# Designing a nanobody against a Bartonella TusA family protein

The target is a sulfurtransferase TusA family protein from an unclassified Bartonella, and the sequence shown may be one domain of it.

Target sequence: MAGFLKPIIYDLRGLKCPMPILKTARRLKNLASGDRLTILSDDPLAEQDFKDLCCKYHLKFDYHHRTGHIAFTIIVT

Starting binder, a 115-residue nanobody: QVQLQESGGGLVQPGGSLRLSCAASGSISDFLLMGWYRQPPGKQREWVATISYRGRIHYADSVKGRFAISRDNAKNTVYLQMNDLKPEDTAVYYCNALDLDGESWGQGTQVTVSS

The target site is mostly helical, with C17, P18 and L59 in loops. It combines nonpolar and aromatic residues (including M19, L22, A25, L28, L53 and Y57), acidic D49 and D52, and basic R26, K29 and K56. Numbering is sequential along each chain and follows no antibody scheme.

All structures and binding effects here are computed rather than measured. Each candidate is built from and compared with the baseline, the best design so far.

## 1. D99E

Problem: Binder D99, in CDR3, rests against target Y57. What does a longer acidic side chain do?

Solution: The candidate matches the baseline in silico and is not kept. E99 only grazes Y57, suggesting that the original contact contributes little at this stage.

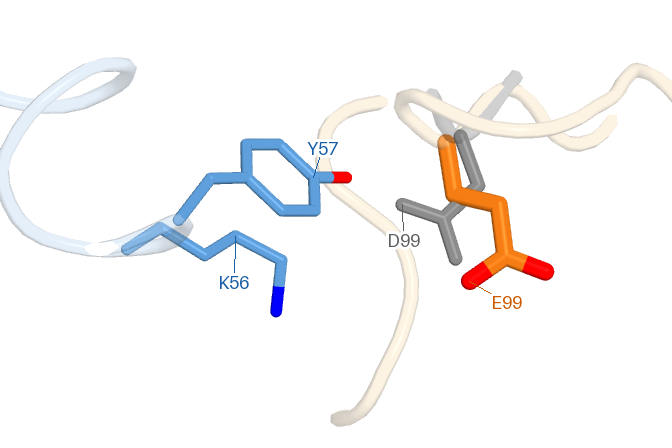
D99E near target K56 and Y57, with the old side chain gray, the new one orange and target residues blue. Here and below, any dashes link polar atoms that lie close in one sampled model; the discussion ignores those that don't recur across predictions.

## 2. Y53Q

Problem: Binder Y53, in CDR2, lies against target D52 and K56 and hydrogen-bonds to the D52 backbone. How does glutamine compare?

Solution: It performs about equally in silico, so Y53 stays. Q53 loses D52 but still contacts K56 and now hydrogen-bonds to it, plausibly an even trade.

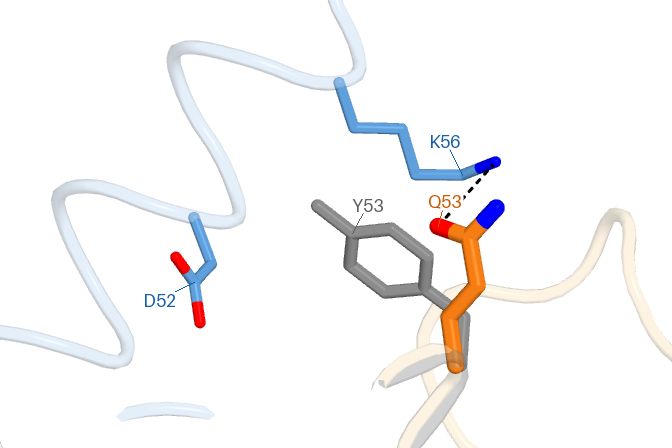
Y53Q with target D52 and K56.

## 3. L98Y

Problem: Binder L98, in CDR3, contacts target L22, A25 and R26. What happens with tyrosine?

Solution: Predicted binding hardly moves, and L98 remains. Y98 keeps those partners and hydrogen-bonds to the R26 backbone, while binder H58 gains a hydrogen bond to target D49. Binder L100 loses target L28, which may offset these gains.

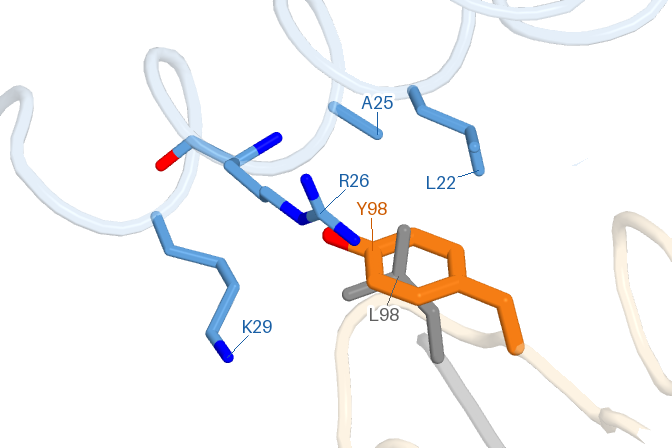
L98Y with target L22, A25, R26 and K29.

## 4. F31D

Problem: Binder F31, in CDR1, only brushes target K56. How does a negative charge fare here?

Solution: The candidate ties with the baseline in silico and is set aside. D31 is just as marginal a neighbor of K56, forming no salt bridge despite the opposite charges.

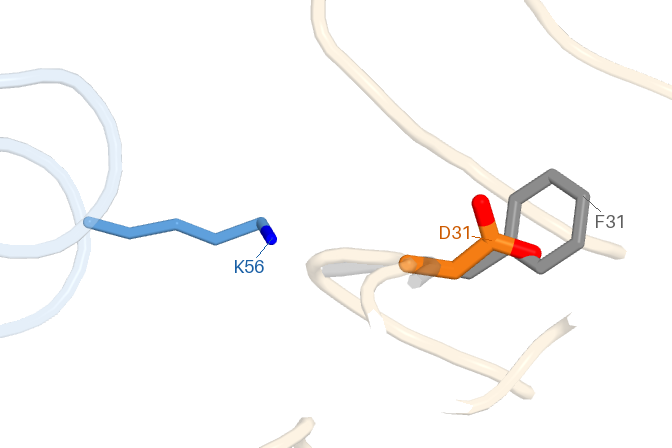
F31D with target K56.

## 5. R56N

Problem: Binder R56, in CDR2, contacts target Q48 and forms salt bridges with D49 and D52. What does short, neutral asparagine do?

Solution: Performance in silico is similar, and R56 stays. N56 keeps Q48, but the salt bridges go, as do binder Y53's hydrogen bond and L100's contact with target L28. New contacts may compensate: binder S29, L32 and Y37 reach target K56, D52 and P18, respectively.

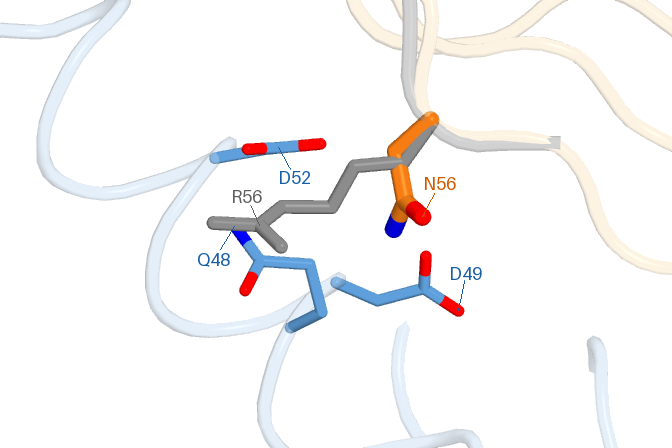
R56N with target Q48, D49 and D52, the old binder overlaid on the new pose.

## 6. E103M

Problem: Binder E103, in CDR3, forms a salt bridge with target R26. How does methionine compare?

Solution: The two are level in silico, so E103 remains. M103 exchanges the bridge for nonpolar contact with target L22. Binder S29 and S52 gain hydrogen bonds to target K56 and D52, while binder L100 loses target L28. These changes appear to cancel.

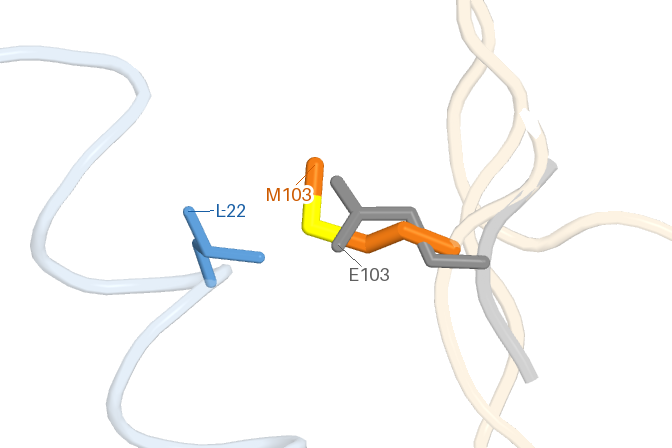
E103M with target L22, the old binder overlaid on the new pose.

## 7. R54K

Problem: Binder R54, in CDR2, lies against target D52 and forms a salt bridge with it. What follows from substituting lysine?

Solution: The candidate outperforms the baseline in silico and replaces it. K54 still contacts D52, though without the salt bridge. A slimmer positive side chain may fit more easily, but the contacts do not explain the gain.

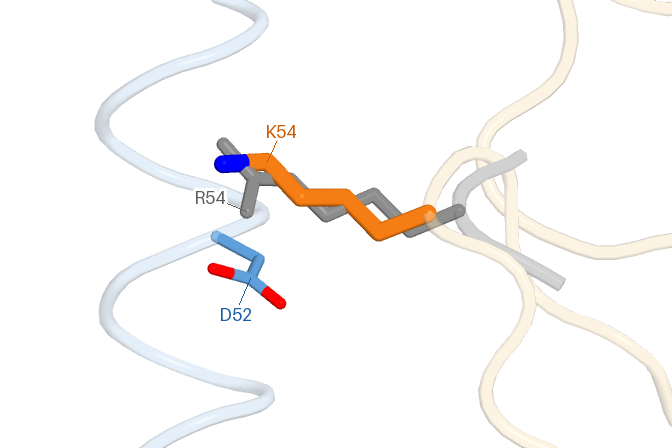
R54K with target D52.

## 8. S29A

Problem: Binder S29, in CDR1, makes glancing contact with target K56. What is the effect of removing its hydroxyl?

Solution: Little changes in silico, and the substitution is dropped. A29 has no persistent target contact, consistent with a peripheral position.

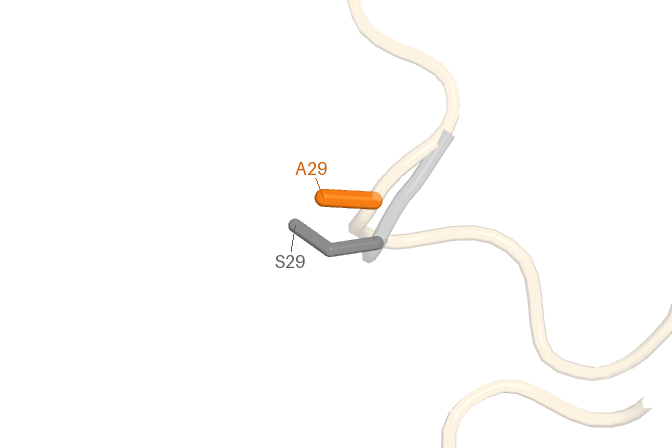
Close-up of S29A.

## 9. H58I

Problem: Binder H58, in CDR2, sits against target loop residues C17 and P18. How does branched, nonpolar isoleucine fare?

Solution: It underperforms in silico, leaving the baseline unchanged. I58 retains C17 but loses P18, and binder framework residue W47 loses target M19. Isoleucine probably covers this loop less well than a flat ring does.

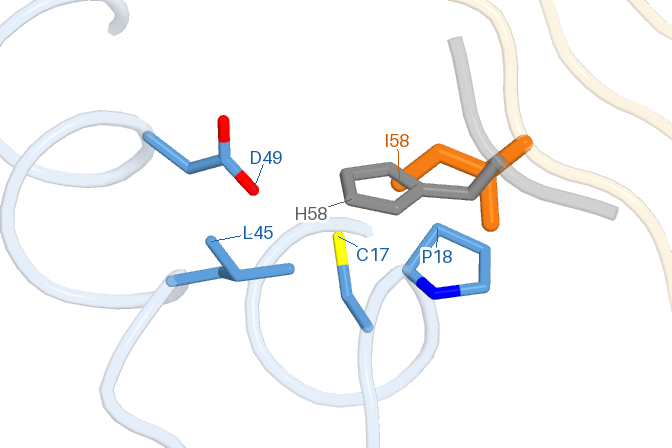
H58I with target C17, P18, L45 and D49.

## 10. Y53R

Problem: Binder Y53 spans target D52 and K56, with a hydrogen bond to the D52 backbone. What does arginine do between these charges?

Solution: This candidate underperforms in silico and is discarded. R53 contacts only K56, and binder L32 loses target K56 and Y57, although binder H58 gains a hydrogen bond to the target C17 backbone. Glutamine also loses D52 without penalty, so repulsion from K56 or the disturbance of L32 is the likelier cause.

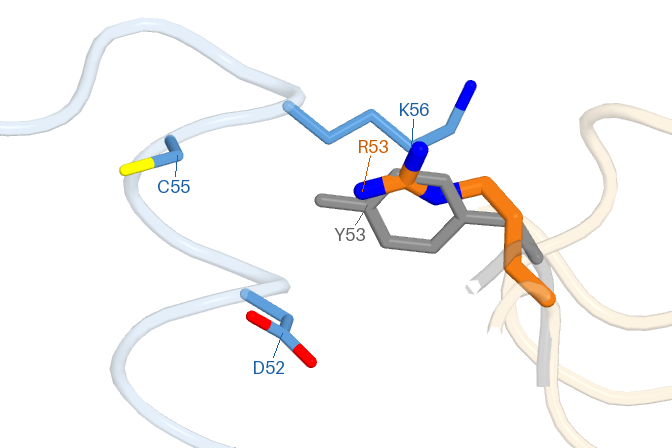
Y53R with target D52, C55 and K56.

## 11. L100F

Problem: Binder L100, in CDR3, nestles among target A25, L28 and Y57, and its backbone hydrogen-bonds to Y57. How does a larger hydrophobic residue compare?

Solution: Phenylalanine underperforms in silico, so L100 stays. F100 keeps L28, Y57 and the hydrogen bond but loses A25, suggesting that a rigid ring fits this patch less closely. An added salt bridge from binder R56 to target D52 is apparently insufficient compensation.

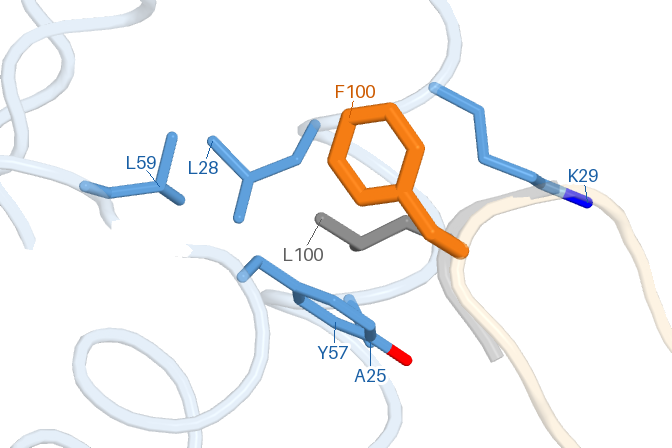
L100F with target A25, L28, K29, Y57 and L59.

## 12. H58Y

Problem: Binder H58 contacts target C17 and P18. What happens when it becomes tyrosine?

Solution: The substitution outperforms in silico and joins R54K in the baseline. Y58 keeps both loop contacts and also touches and hydrogen-bonds to target D49. Binder R56 bridges to target D52 in this model too. The ring probably preserves the loop coverage that isoleucine loses, while the hydroxyl reaches the helix.

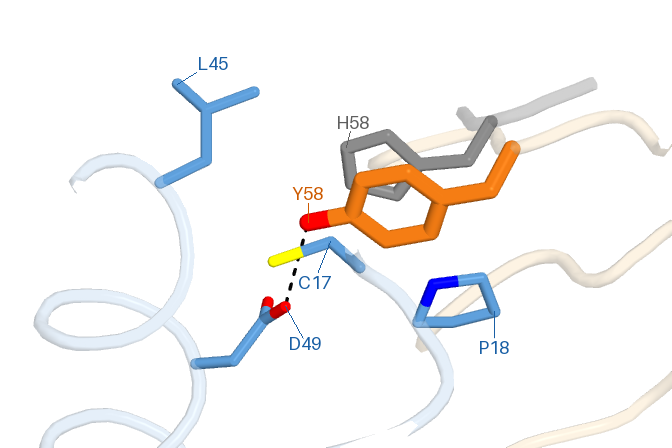
H58Y with target C17, P18, L45 and D49.

## 13. F31I

Problem: Binder F31 makes only faint contact with target K56. What does isoleucine do here?

Solution: In silico, the candidate outperforms the baseline, and F31I is carried forward. I31 still scarcely meets K56, while binder L98 regains its starting contact with target L22. An indirect effect on loop shape is possible, but the contacts at position 31 offer no explanation.

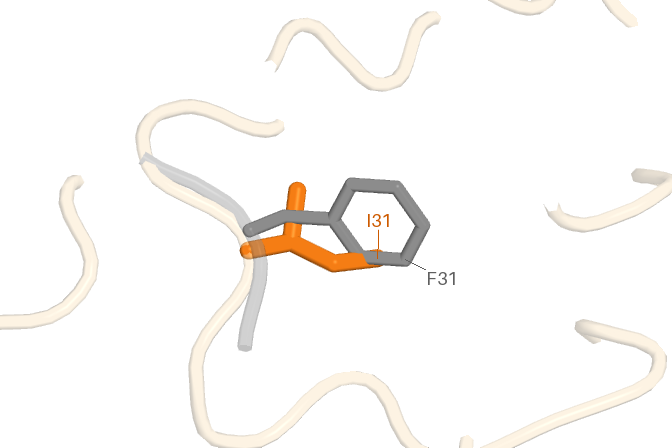
Close-up of F31I.

## 14. R56N

Problem: In the F31I+R54K+H58Y baseline, binder R56 contacts target Q48 and forms a salt bridge with D49 alone. How does asparagine fare in this setting?

Solution: It underperforms in silico, and R56 is retained. N56 only skims D49, and binder Y58 no longer lies against that residue. The compensating contacts of candidate 5 do not appear, which may explain why the same substitution now carries a cost.

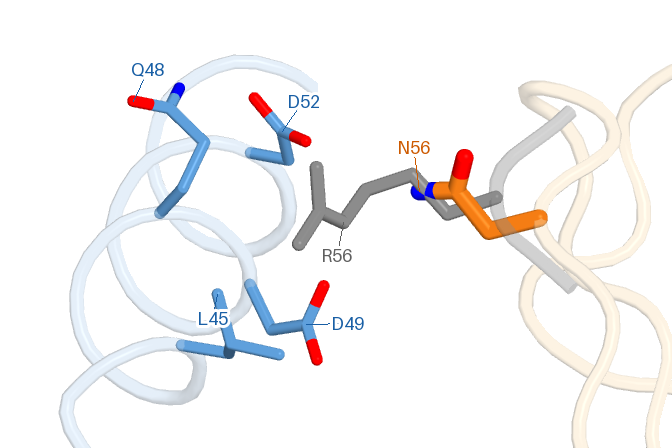
R56N with target L45, Q48, D49 and D52.

## 15. D30S

Problem: Binder D30, in CDR1, hydrogen-bonds through its backbone to target K56. What does serine change?

Solution: The result is a draw in silico, so D30 remains. The S30 backbone bonds to target Y57, and binder S29 takes over the bond to K56. Binder L32 loses K56, while binder D99 and L100 lose hydrogen bonds to Y57. The contacts seem to rearrange at little net cost.

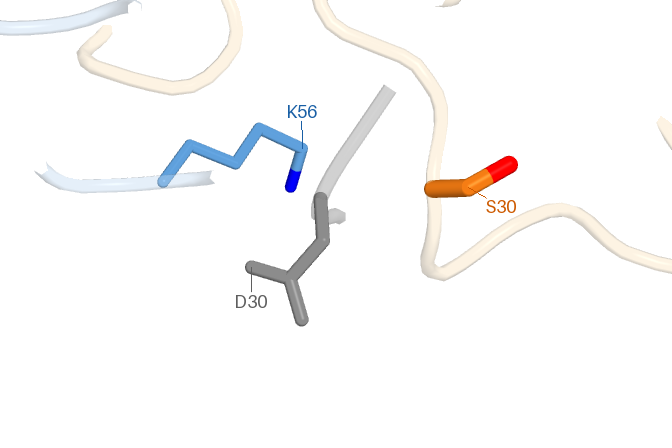
D30S with target K56, the old binder overlaid on the new pose.

## 16. Y53F

Problem: Binder Y53 rests on target D52 and K56 and hydrogen-bonds to the D52 backbone. What happens without its hydroxyl?

Solution: The candidate is on a par with the baseline in silico and is not adopted. F53 keeps both contacts without the hydrogen bond, suggesting that the bond adds little.

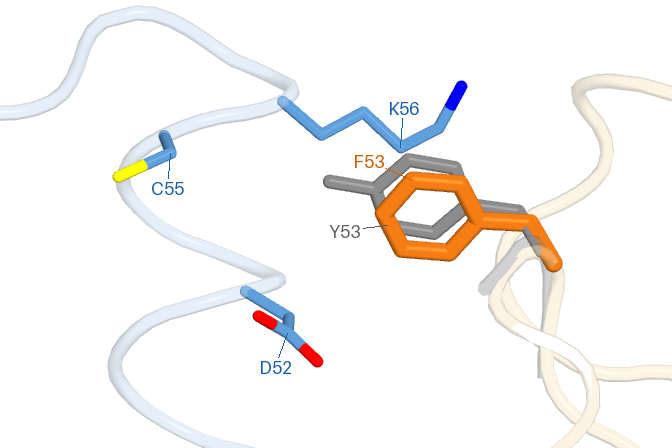
Y53F with target D52, C55 and K56.

## The resulting design

The best design is candidate 13, F31I+R54K+H58Y. It outperforms the starting nanobody in silico by a large margin, and its interface is predicted with confidence.

Final sequence: QVQLQESGGGLVQPGGSLRLSCAASGSISDILLMGWYRQPPGKQREWVATISYKGRIYYADSVKGRFAISRDNAKNTVYLQMNDLKPEDTAVYYCNALDLDGESWGQGTQVTVSS

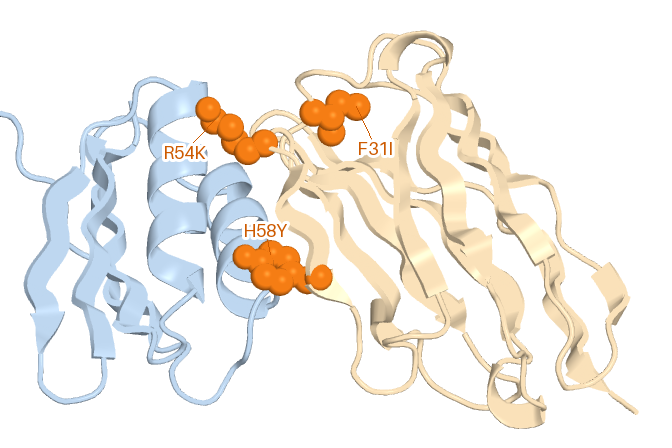
The final complex, with the target pale blue, the binder pale orange and the F31I+R54K+H58Y side chains as orange spheres.

## What this target wants from a binder

In CDR2, the predictions favor tyrosine at binder position 58, linking target C17 and P18 to D49. In that setting they favor arginine at 56, whose long, positive side chain also reaches D49. Lysine is preferred to arginine at 54, beside target D52, for unclear reasons. Position 53 accepts uncharged tyrosine, phenylalanine or glutamine.

In CDR3, they favor leucine at binder position 100, against target A25, L28, L53 and Y57. Position 98 accepts leucine or tyrosine, and 103 accepts glutamate or methionine. In CDR1, isoleucine is preferred at 31 despite minimal target contact. Binder L32, L33, W47 and T50 cover further nonpolar surface, and binder Y37 hydrogen-bonds to target R26, but no candidate tests these positions.

The predictions argue against isoleucine at binder position 58, arginine at 53, phenylalanine at 100 and, in the final background, asparagine at 56. They also suggest judging each hydrogen bond or salt bridge alongside its neighbors, since gaining or losing one often leaves predicted binding about the same.